# A minibinder against 8-oxo-dGTP diphosphatase

The starting design is a 75-residue helical minibinder that sits against an 8-oxo-dGTP diphosphatase from Planctomycetota. It meets the target through its N-terminus, its first and third helices, and its C-terminal loop.

Target sequence: MKTHSPQVIGIAVLESGGRFLVGCRGSDGPLAGYDEFPGGKCRADESPAACAVRECGEETGLAVEAVELLLRREFAYAHATVDLHFWRCRPVDTTGDAAPENGFRWVTADELATLHFPEANAPLLELLRSL

Starting binder sequence: SEELRKALRKIFAGFTREQLQEIYAIVKGIVAALQRYQKENPDPNDPAVRAAKKALNDAEDTVAVLEERLGLKYF

The two are predicted to dock like this:
């Protein structure tokens, strides 16, 4: 039977010292070269906050904690609907010394405003600019 | 896990896109089967259920890395 439930996504908006952690997508697919926040699909029995924390650790190597939900948005792509949960995160005490992995990097808020994120992220970027 | 994803990224770097697409289809089927098993067998203390949960987490890690490489992450 076809499911109509959207895929729940946890996204970590990792902020430290006025900087944000972002990555750059590889050369394949429709969003090749686009910027991204760490994140991924929630597992069964996993809250979106826990998902954001887990995905951040698994993708970037940085241990973080979820602080607050910044924005929740359903977004329809041609092939799927996603339920995006953007969680503000901060490094746990020991993570501040570690370098991010997998091509992730720290950018300032001014730099963040110049980057190219997927369309689904646009309301988040608008929110971050108004802070 | 971070370790598993790191290992998978190295392993998959040597595969063609066509090979990755075939693996993706297979692992997606495994995820679906394991999710169904978990739904039908909710006792968290059953050793078979625990083993299935670990397998599901590993399969989900595998799907995530395949989606990274195939450019299928839309967020």
């Amino acid at each position: 039977m076809k499911t109509h439930s959207p895929q729940v996504i946890g996204i970590a908006v990792l902020e430290s010292g006025g900087r944000f952690l972002v990555g750059c997508r590889g050369s394949d697919g429709p969003l090749a070269g686009y910027d991204e926040f760490p994140g991924g699909k929630c597992r069964a029995d996993e809250s979106p906050a826990a998902c954001a924390v887990r995905e951040c650790g698994e993708e970037t190597g940085l241990a973080v904690e979820a602080v607050e939900l910044l924005l929740r948005r359903e977004f329809a792509y041609a092939h799927a609907t996603v339920d995006l949960h953007f969680w503000r995160c901060r490094p746990v005490d020991t993570t501040g010394d570690a370098a991010p992995e997998n091509g992730f990097r720290w950018v300032t808020a001014d730099e963040l405003a110049t980057l190219h994120f997927p369309e689904a992220n646009a309301p988040l970027l608008e929110l971050l600019r108004s802070l | 896990s971070e370790e598993l994803r790191k290992a998978l990224r190295k392993i998959f770097a040597g595969f063609t896109r066509e090979q990755l697409q075939e693996i993706y289809a297979i692992v997606k089927g495994i995820v679906a089967a394991l999710q169904r098993y978990q739904k039908e067998n909710p006792d968290p203390n059953d050793p078979a259920v625990r083993a299935a949960k670990k397998a599901l987490n590993d399969a989900e890690d595998t799907v995530a890395v395949l989606e990274e490489r195939l450019g299928l992450k839309y967020f």

The binder's helices face a highly charged surface, with helix 1 near target Glu55, Glu58 and Glu101, and helix 3 near target Lys41, Arg43 and Glu59. The C-terminal loop reaches past target Arg25 to a hydrophobic patch on the target's strands.

All structures here are computed, so every effect on binding is a prediction rather than a measurement. Each step mutates the best design so far and is compared with it.

## Step 1: Gly71→His

Binder Gly71, in the loop after helix 3, becomes histidine. The glycine only grazes the target loop of Asp28, Gly29 and Pro30.

The mutation is predicted to weaken binding, and glycine stays. The variant cannot be placed reliably on the target, so its contacts are unknown. This turn may need the small size or backbone freedom of glycine.

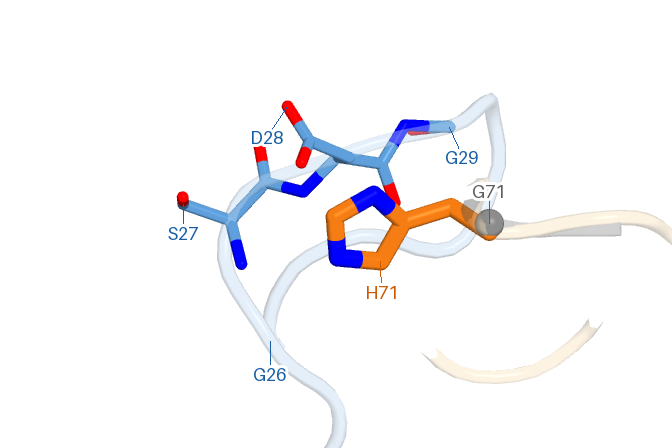
Gly71→His, overlaid on the earlier design's pose near target Gly26, Ser27, Asp28 and Gly29, with the old residue in gray, the new one in orange and the target's residues in blue. Throughout, dashed lines are the polar contacts of just the one model drawn; only those that persist from model to model count as bonds in the text.

## Step 2: Lys73→Glu

Glutamate replaces Lys73 in the binder's C-terminal loop. The lysine forms salt bridges with target Glu36 and Glu59 and a hydrogen bond to the backbone of target Gly39. It also lies against target Arg25, despite their shared charge, and hydrogen-bonds to it through its own backbone.

Predicted affinity falls sharply, so Lys73 is kept. No dependable model of the complex emerges, but a carboxylate here would probably be repelled by the same glutamates that attract the lysine.

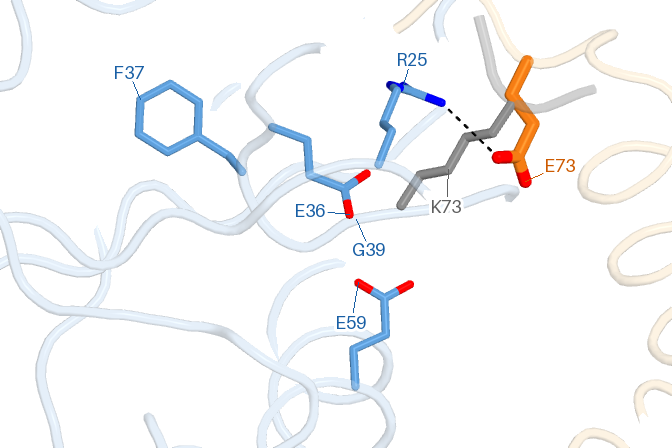
Lys73→Glu with target Arg25, Glu36, Phe37, Gly39 and Glu59.

## Step 3: Glu67→Trp

On helix 3, binder Glu67 makes a salt bridge with target Lys41. This step changes it to tryptophan.

The modelled interface deteriorates, and the mutation is dropped. How the variant would sit is uncertain. Losing the charge pair is a plausible cause, and a bulky indole may also fit poorly at this polar spot.

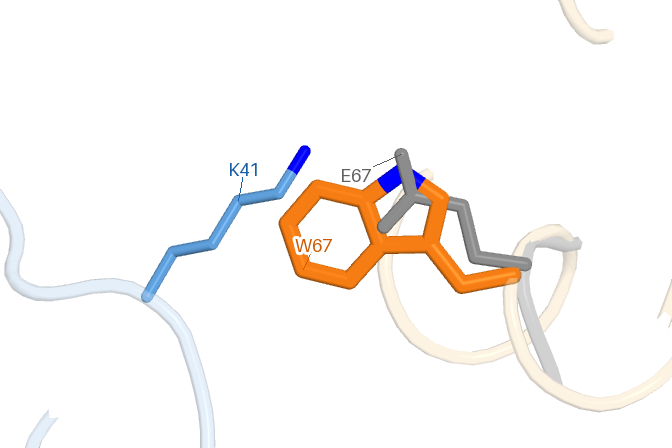
Glu67→Trp, overlaid on the earlier design's pose beside target Lys41.

## Step 4: Leu70→Phe

Binder Leu70, at the end of helix 3, is in light contact with target Asp28 and Gly29. It is exchanged for phenylalanine, which is also hydrophobic but larger.

This change is predicted to diminish binding, so leucine remains. With no trustworthy placement of the variant, contacts cannot explain the result.

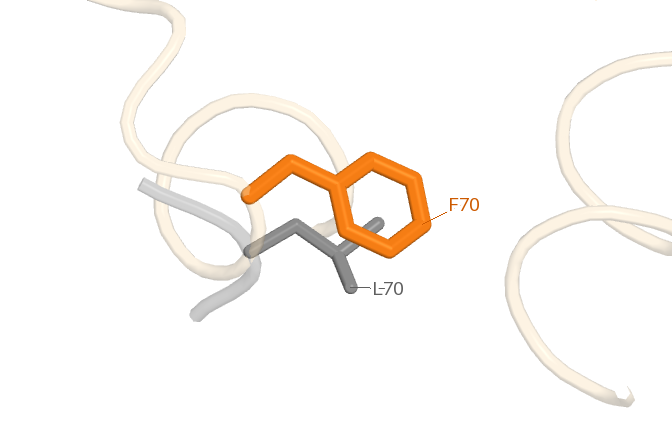
Leu70→Phe, with no target residue near enough to be drawn.

## Step 5: Glu68→Arg

Arginine takes the place of binder Glu68 on helix 3. The glutamate sits close to target Glu59, another negative charge.

Predicted affinity rises, and Arg68 is carried forward. The arginine rests against target Glu36 and Phe104, forms a salt bridge with Glu36, and hydrogen-bonds to both the backbone and the side chain of target Asn102. Elsewhere, binder Arg9 and Lys73 gain hydrogen bonds to the target backbone at Glu58 and Phe37, respectively, while binder Glu60 loses its packing against target Arg43. The likely reason for the gain is that a repulsion becomes an attraction, with a long side chain that can donate hydrogen bonds across this acidic region.

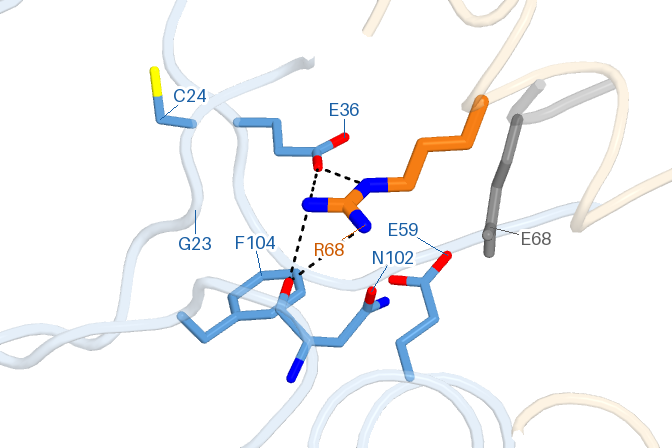
Glu68→Arg among target Glu36, Glu59, Asn102 and Phe104.

## Step 6: Glu2→Tyr and Tyr74→Ile

Binder Glu2 on helix 1 becomes tyrosine, and binder Tyr74 in the C-terminal loop becomes isoleucine. Glu2 touches target Glu58 and lies near the like charge of target Glu101. Tyr74 contacts target Leu31 and Tyr77, and its backbone hydrogen-bonds to the latter.

Together the mutations are predicted to strengthen binding, and both join the best design so far. Tyr2 lies against target Glu58, Gly61 and Glu101 and hydrogen-bonds to Glu101. Ile74 keeps the packing and backbone bond with target Tyr77 but no longer reaches Leu31, and binder Arg9 loses its bond to the target backbone. Removing a negative charge from an acidic surface may be what helps, though neither mutation is tested alone.

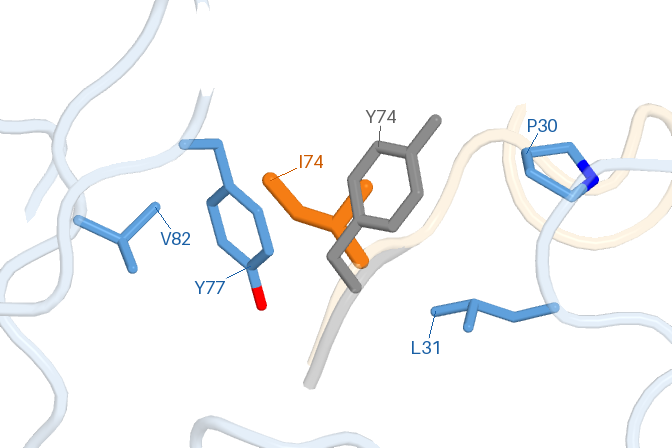
Tyr74→Ile with target Pro30, Leu31, Tyr77 and Val82.

## Step 7: Ile74→Leu

Binder Ile74, which touches target Tyr77 and bonds to it through the backbone, is swapped for its isomer leucine.

Predicted affinity is essentially unchanged, and isoleucine stays. Leucine makes the same contacts, which suggests that the position of the side-chain branch matters little here.

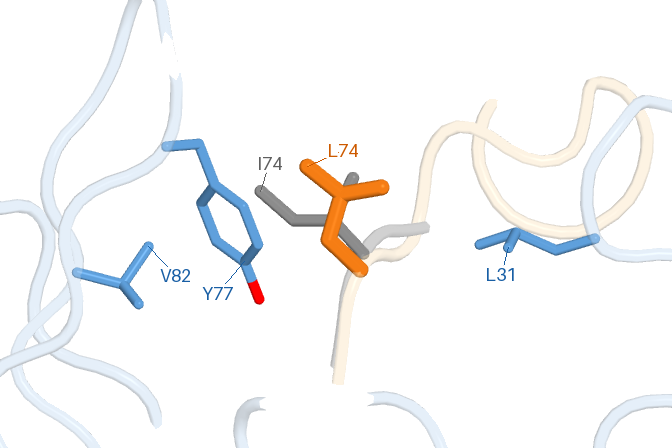
Ile74→Leu beside target Leu31, Tyr77 and Val82.

## Step 8: Ser1→Asn

The binder's first residue, Ser1, hydrogen-bonds to target Glu58 through its backbone. Here it becomes asparagine.

The modelled interface neither improves nor deteriorates appreciably, so serine is retained. Asn1 makes the same bond, which presumably depends little on the side chain. Binder Lys28 also comes near the like charge of target Lys41, with no evident net cost.

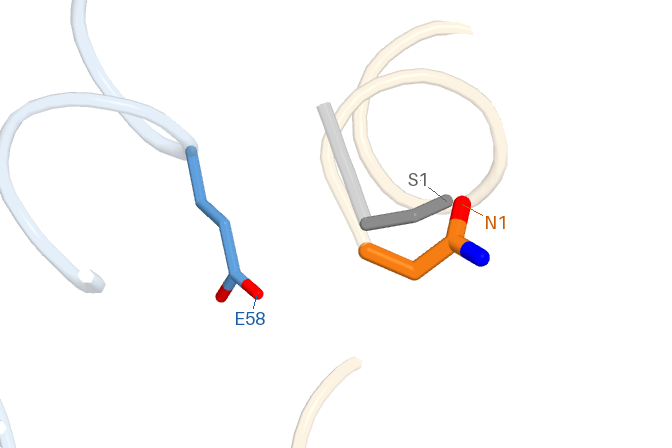
Ser1→Asn next to target Glu58.

## Step 9: Ser1→His and Ile74→Glu

Histidine replaces binder Ser1, and glutamate replaces binder Ile74. The old residues make backbone hydrogen bonds to target Glu58 and Tyr77, respectively, and Ile74 also leans on that tyrosine.

The pair is predicted to diminish binding, and neither is kept. His1 preserves the bond to target Glu58. Glu74 still touches target Tyr77 but loses the backbone bond, and binder Tyr2 loses its packing against target Glu101. A charge beside the target's aromatic ring may be less favorable than a hydrocarbon, but the histidine could share the responsibility.

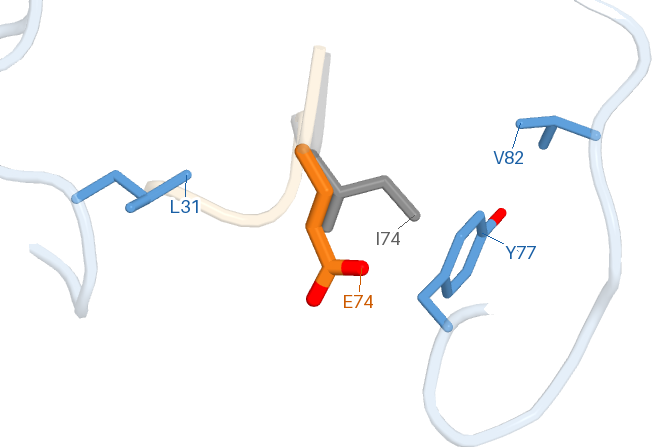
Ile74→Glu with target Leu31, Tyr77 and Val82.

## Step 10: Arg9→Leu

On helix 1, binder Arg9 touches target Asn102 and hydrogen-bonds to it. This step substitutes leucine.

Predicted binding holds about level, and Arg9 stays. Leu9 still contacts target Asn102, without the hydrogen bond. Binder Arg68 loses its own bond to that side chain, and both it and binder Asn57 lose some packing. Meanwhile binder Arg69 gains a salt bridge with target Asp28, and binder Tyr2 reaches target Thr60. These gains and losses may roughly cancel.

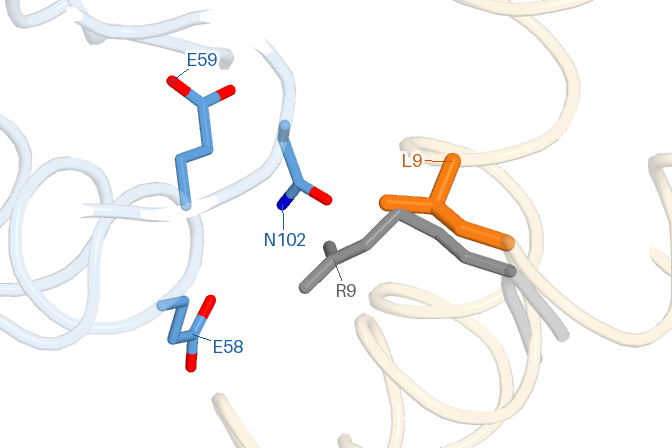
Arg9→Leu near target Glu58, Glu59 and Asn102.

## Step 11: Ala25→Pro and Phe75→Asn

Binder Ala25, on helix 2 and without lasting target contact, becomes proline, while the terminal Phe75 becomes asparagine. The phenylalanine nestles against target Ile9, Ile11, Gly40 and Leu84, and its backbone hydrogen-bonds to target Arg25.

Predicted affinity falls, so both mutations are set aside. Asn75 keeps the backbone bond and touches the two target isoleucines, but loses Gly40 and Leu84. Binder Ile74 gains contact with target Ile9, and Pro25 stays off the interface. A small polar amide probably covers the hydrophobic patch poorly, and proline can disrupt a helix, so either change could contribute.

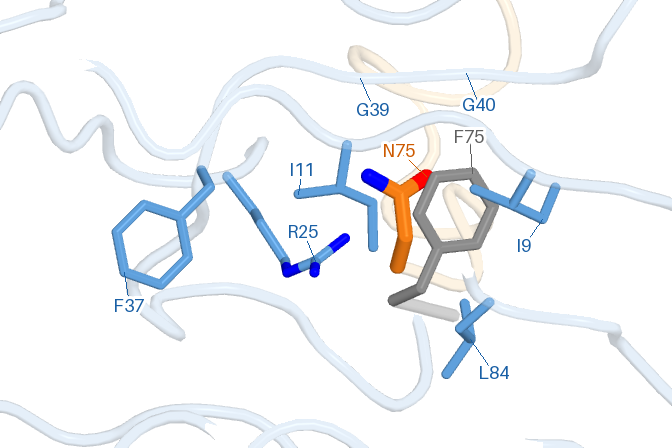
Phe75→Asn with target Ile9, Ile11, Arg25, Gly40 and Leu84.

## Step 12: Glu60→Gln

Binder Glu60 on helix 3 forms a salt bridge with target Arg43. It changes to glutamine, which is similar in size but neutral.

The mutation is predicted to boost binding and is carried forward. Gln60 hydrogen-bonds to target Arg43 and lies against it, while binder Ile74 picks up a contact with the target's Phe75. Exposed salt bridges often contribute little, and an amide may keep a useful bond while being easier to strip of water.

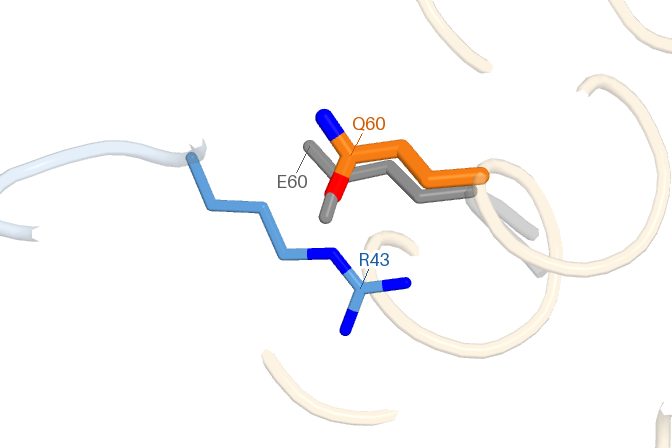
Glu60→Gln beside target Arg43.

## Step 13: Tyr2→Phe

Changing binder Tyr2 to phenylalanine removes only a hydroxyl. The tyrosine contacts target Glu58, Gly61 and Glu101, with a hydrogen bond to Glu101.

The modelled interface improves, and Phe2 enters the best design so far. Its ring touches the same target residues without the hydrogen bond, and binder Arg68 loses contact with target Phe104. These contacts do not account for the gain. Possibly the ring's packing is what counts, and the hydroxyl costs more to desolvate than its bond returns.

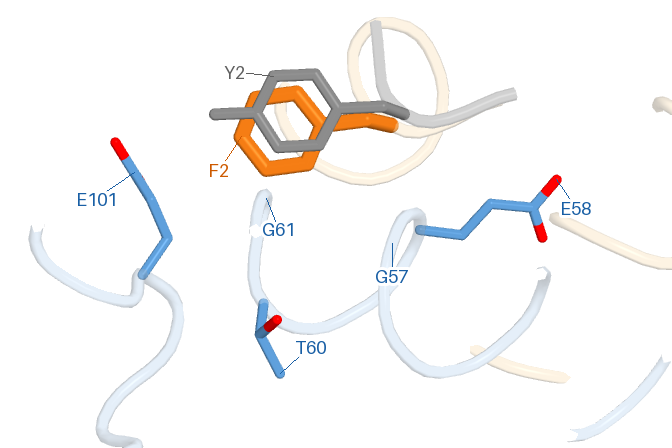
Tyr2→Phe with target Gly57, Glu58, Thr60, Gly61 and Glu101.

## Step 14: Asp61→Gln

Binder Asp61 on helix 3 forms a salt bridge with target Arg43 while sitting near the negative charge of target Glu58. It is replaced by neutral glutamine.

Binding is predicted to weaken, so aspartate remains. Gln61 rests against target Glu58, but the salt bridge is gone and binder Gln60 loses its hydrogen bond to target Arg43. Binder Arg68 regains its contact with target Phe104. The aspartate may hold Arg43 in place for Gln60, a role that seems to outweigh the nearby repulsion.

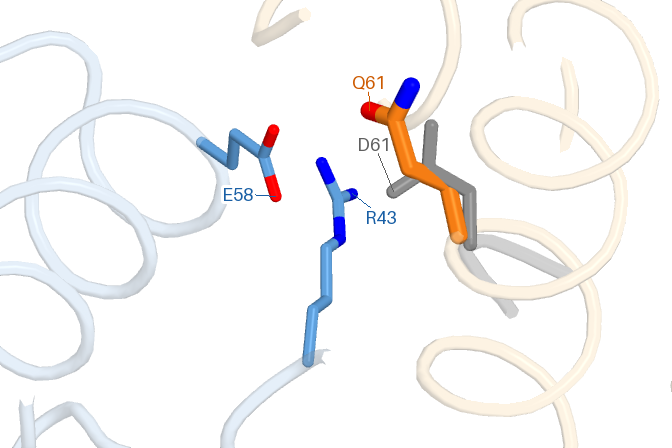
Asp61→Gln with target Arg43 and Glu58.

## Step 15: Arg9→Glu and Phe75→Glu

Binder Arg9 and Phe75 both become glutamate. Arg9 touches and hydrogen-bonds to target Asn102. Phe75 covers target Ile9, Ile11, Gly39, Gly40 and Leu84, with a backbone bond to target Arg25.

Predicted affinity falls steeply, and both mutations are discarded. Glu9 has no persistent target contact, and Glu75 retains only target Ile9, Leu84 and the bond to Arg25. Binder Arg68 loses its packing against target Glu36 and its bond to the Asn102 side chain, while hydrogen bonds at binder Lys73 and Ile74 rearrange. A charge on the hydrophobic patch and an extra acid near the target's glutamates are both plausible penalties, but their shares cannot be separated.

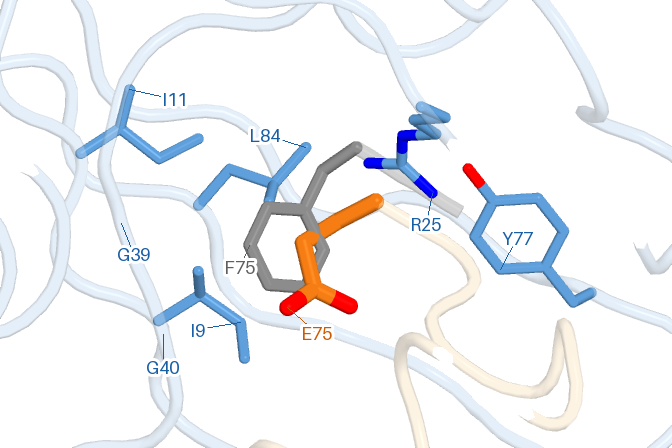
Phe75→Glu among target Ile9, Ile11, Arg25, Gly39, Gly40 and Leu84.

## Step 16: Ile74→Leu

Leucine again replaces binder Ile74, now with Phe2 and Gln60 in place. In this design the isoleucine lies against target Phe75 and Tyr77.

There is little change in predicted affinity, and Ile74 is kept. Leu74 trades target Phe75 for Leu31, stays against Tyr77 and makes a backbone hydrogen bond to it, while binder Lys73 loses its packing against target Arg25. The two isomers appear to suit this site about equally.

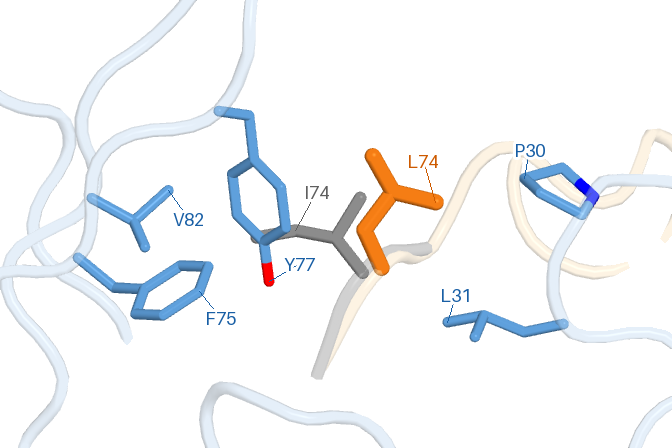
Ile74→Leu with target Pro30, Leu31, Phe75, Tyr77 and Val82.

## The design with Glu2→Phe, Glu60→Gln, Glu68→Arg and Tyr74→Ile

The best design overall is the one from step 13. It is predicted to bind far more strongly than the starting design, and its interface is modelled with confidence.

Final binder sequence: SFELRKALRKIFAGFTREQLQEIYAIVKGIVAALQRYQKENPDPNDPAVRAAKKALNDAQDTVAVLERRLGLKIF

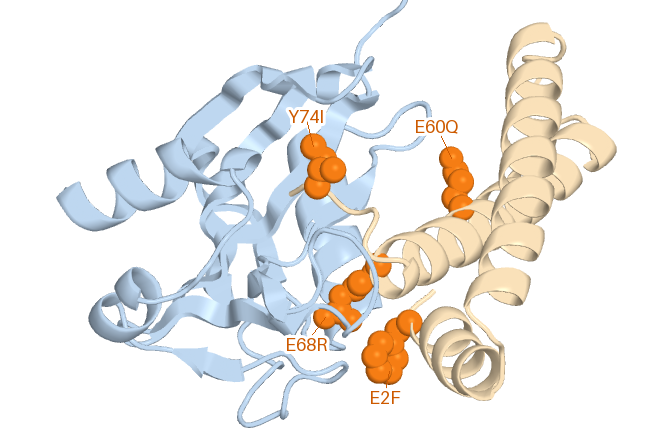
The whole final complex, with the target in pale blue, the binder in pale orange and the side chains that differ from the start as orange spheres.

## What this target wants from a binder

The predictions favor positive side chains facing the target's acidic surface. Binder Lys73 pairs with target Glu36 and Glu59, and binder Arg68 engages target Glu36 and Asn102. Binder Arg5 pairs with target Glu55 and Glu58, and binder Lys6 with target Glu101, although neither position is varied. Opposite target Lys41 and Arg43, the favored binder residues are acidic Glu67 and Asp61, with a neutral amide at position 60.

The predictions also favor hydrophobic residues at both ends of the binder: phenylalanine at position 2, isoleucine or leucine at 74 against target Tyr77, and Phe75 on the patch of target Ile9, Ile11 and Leu84. Binder position 1 tolerates asparagine, and position 9 tolerates leucine.

The clearest thing to avoid is a negative charge at binder position 73. The models also disfavor an acid at 68, giving up the salt bridges at 61 or 67, and the bulkier residues tried at 70 and 71. Polar or acidic replacements at 74 and 75, glutamate at 9 and proline in helix 2 look unfavorable too, though that evidence comes only from paired mutations.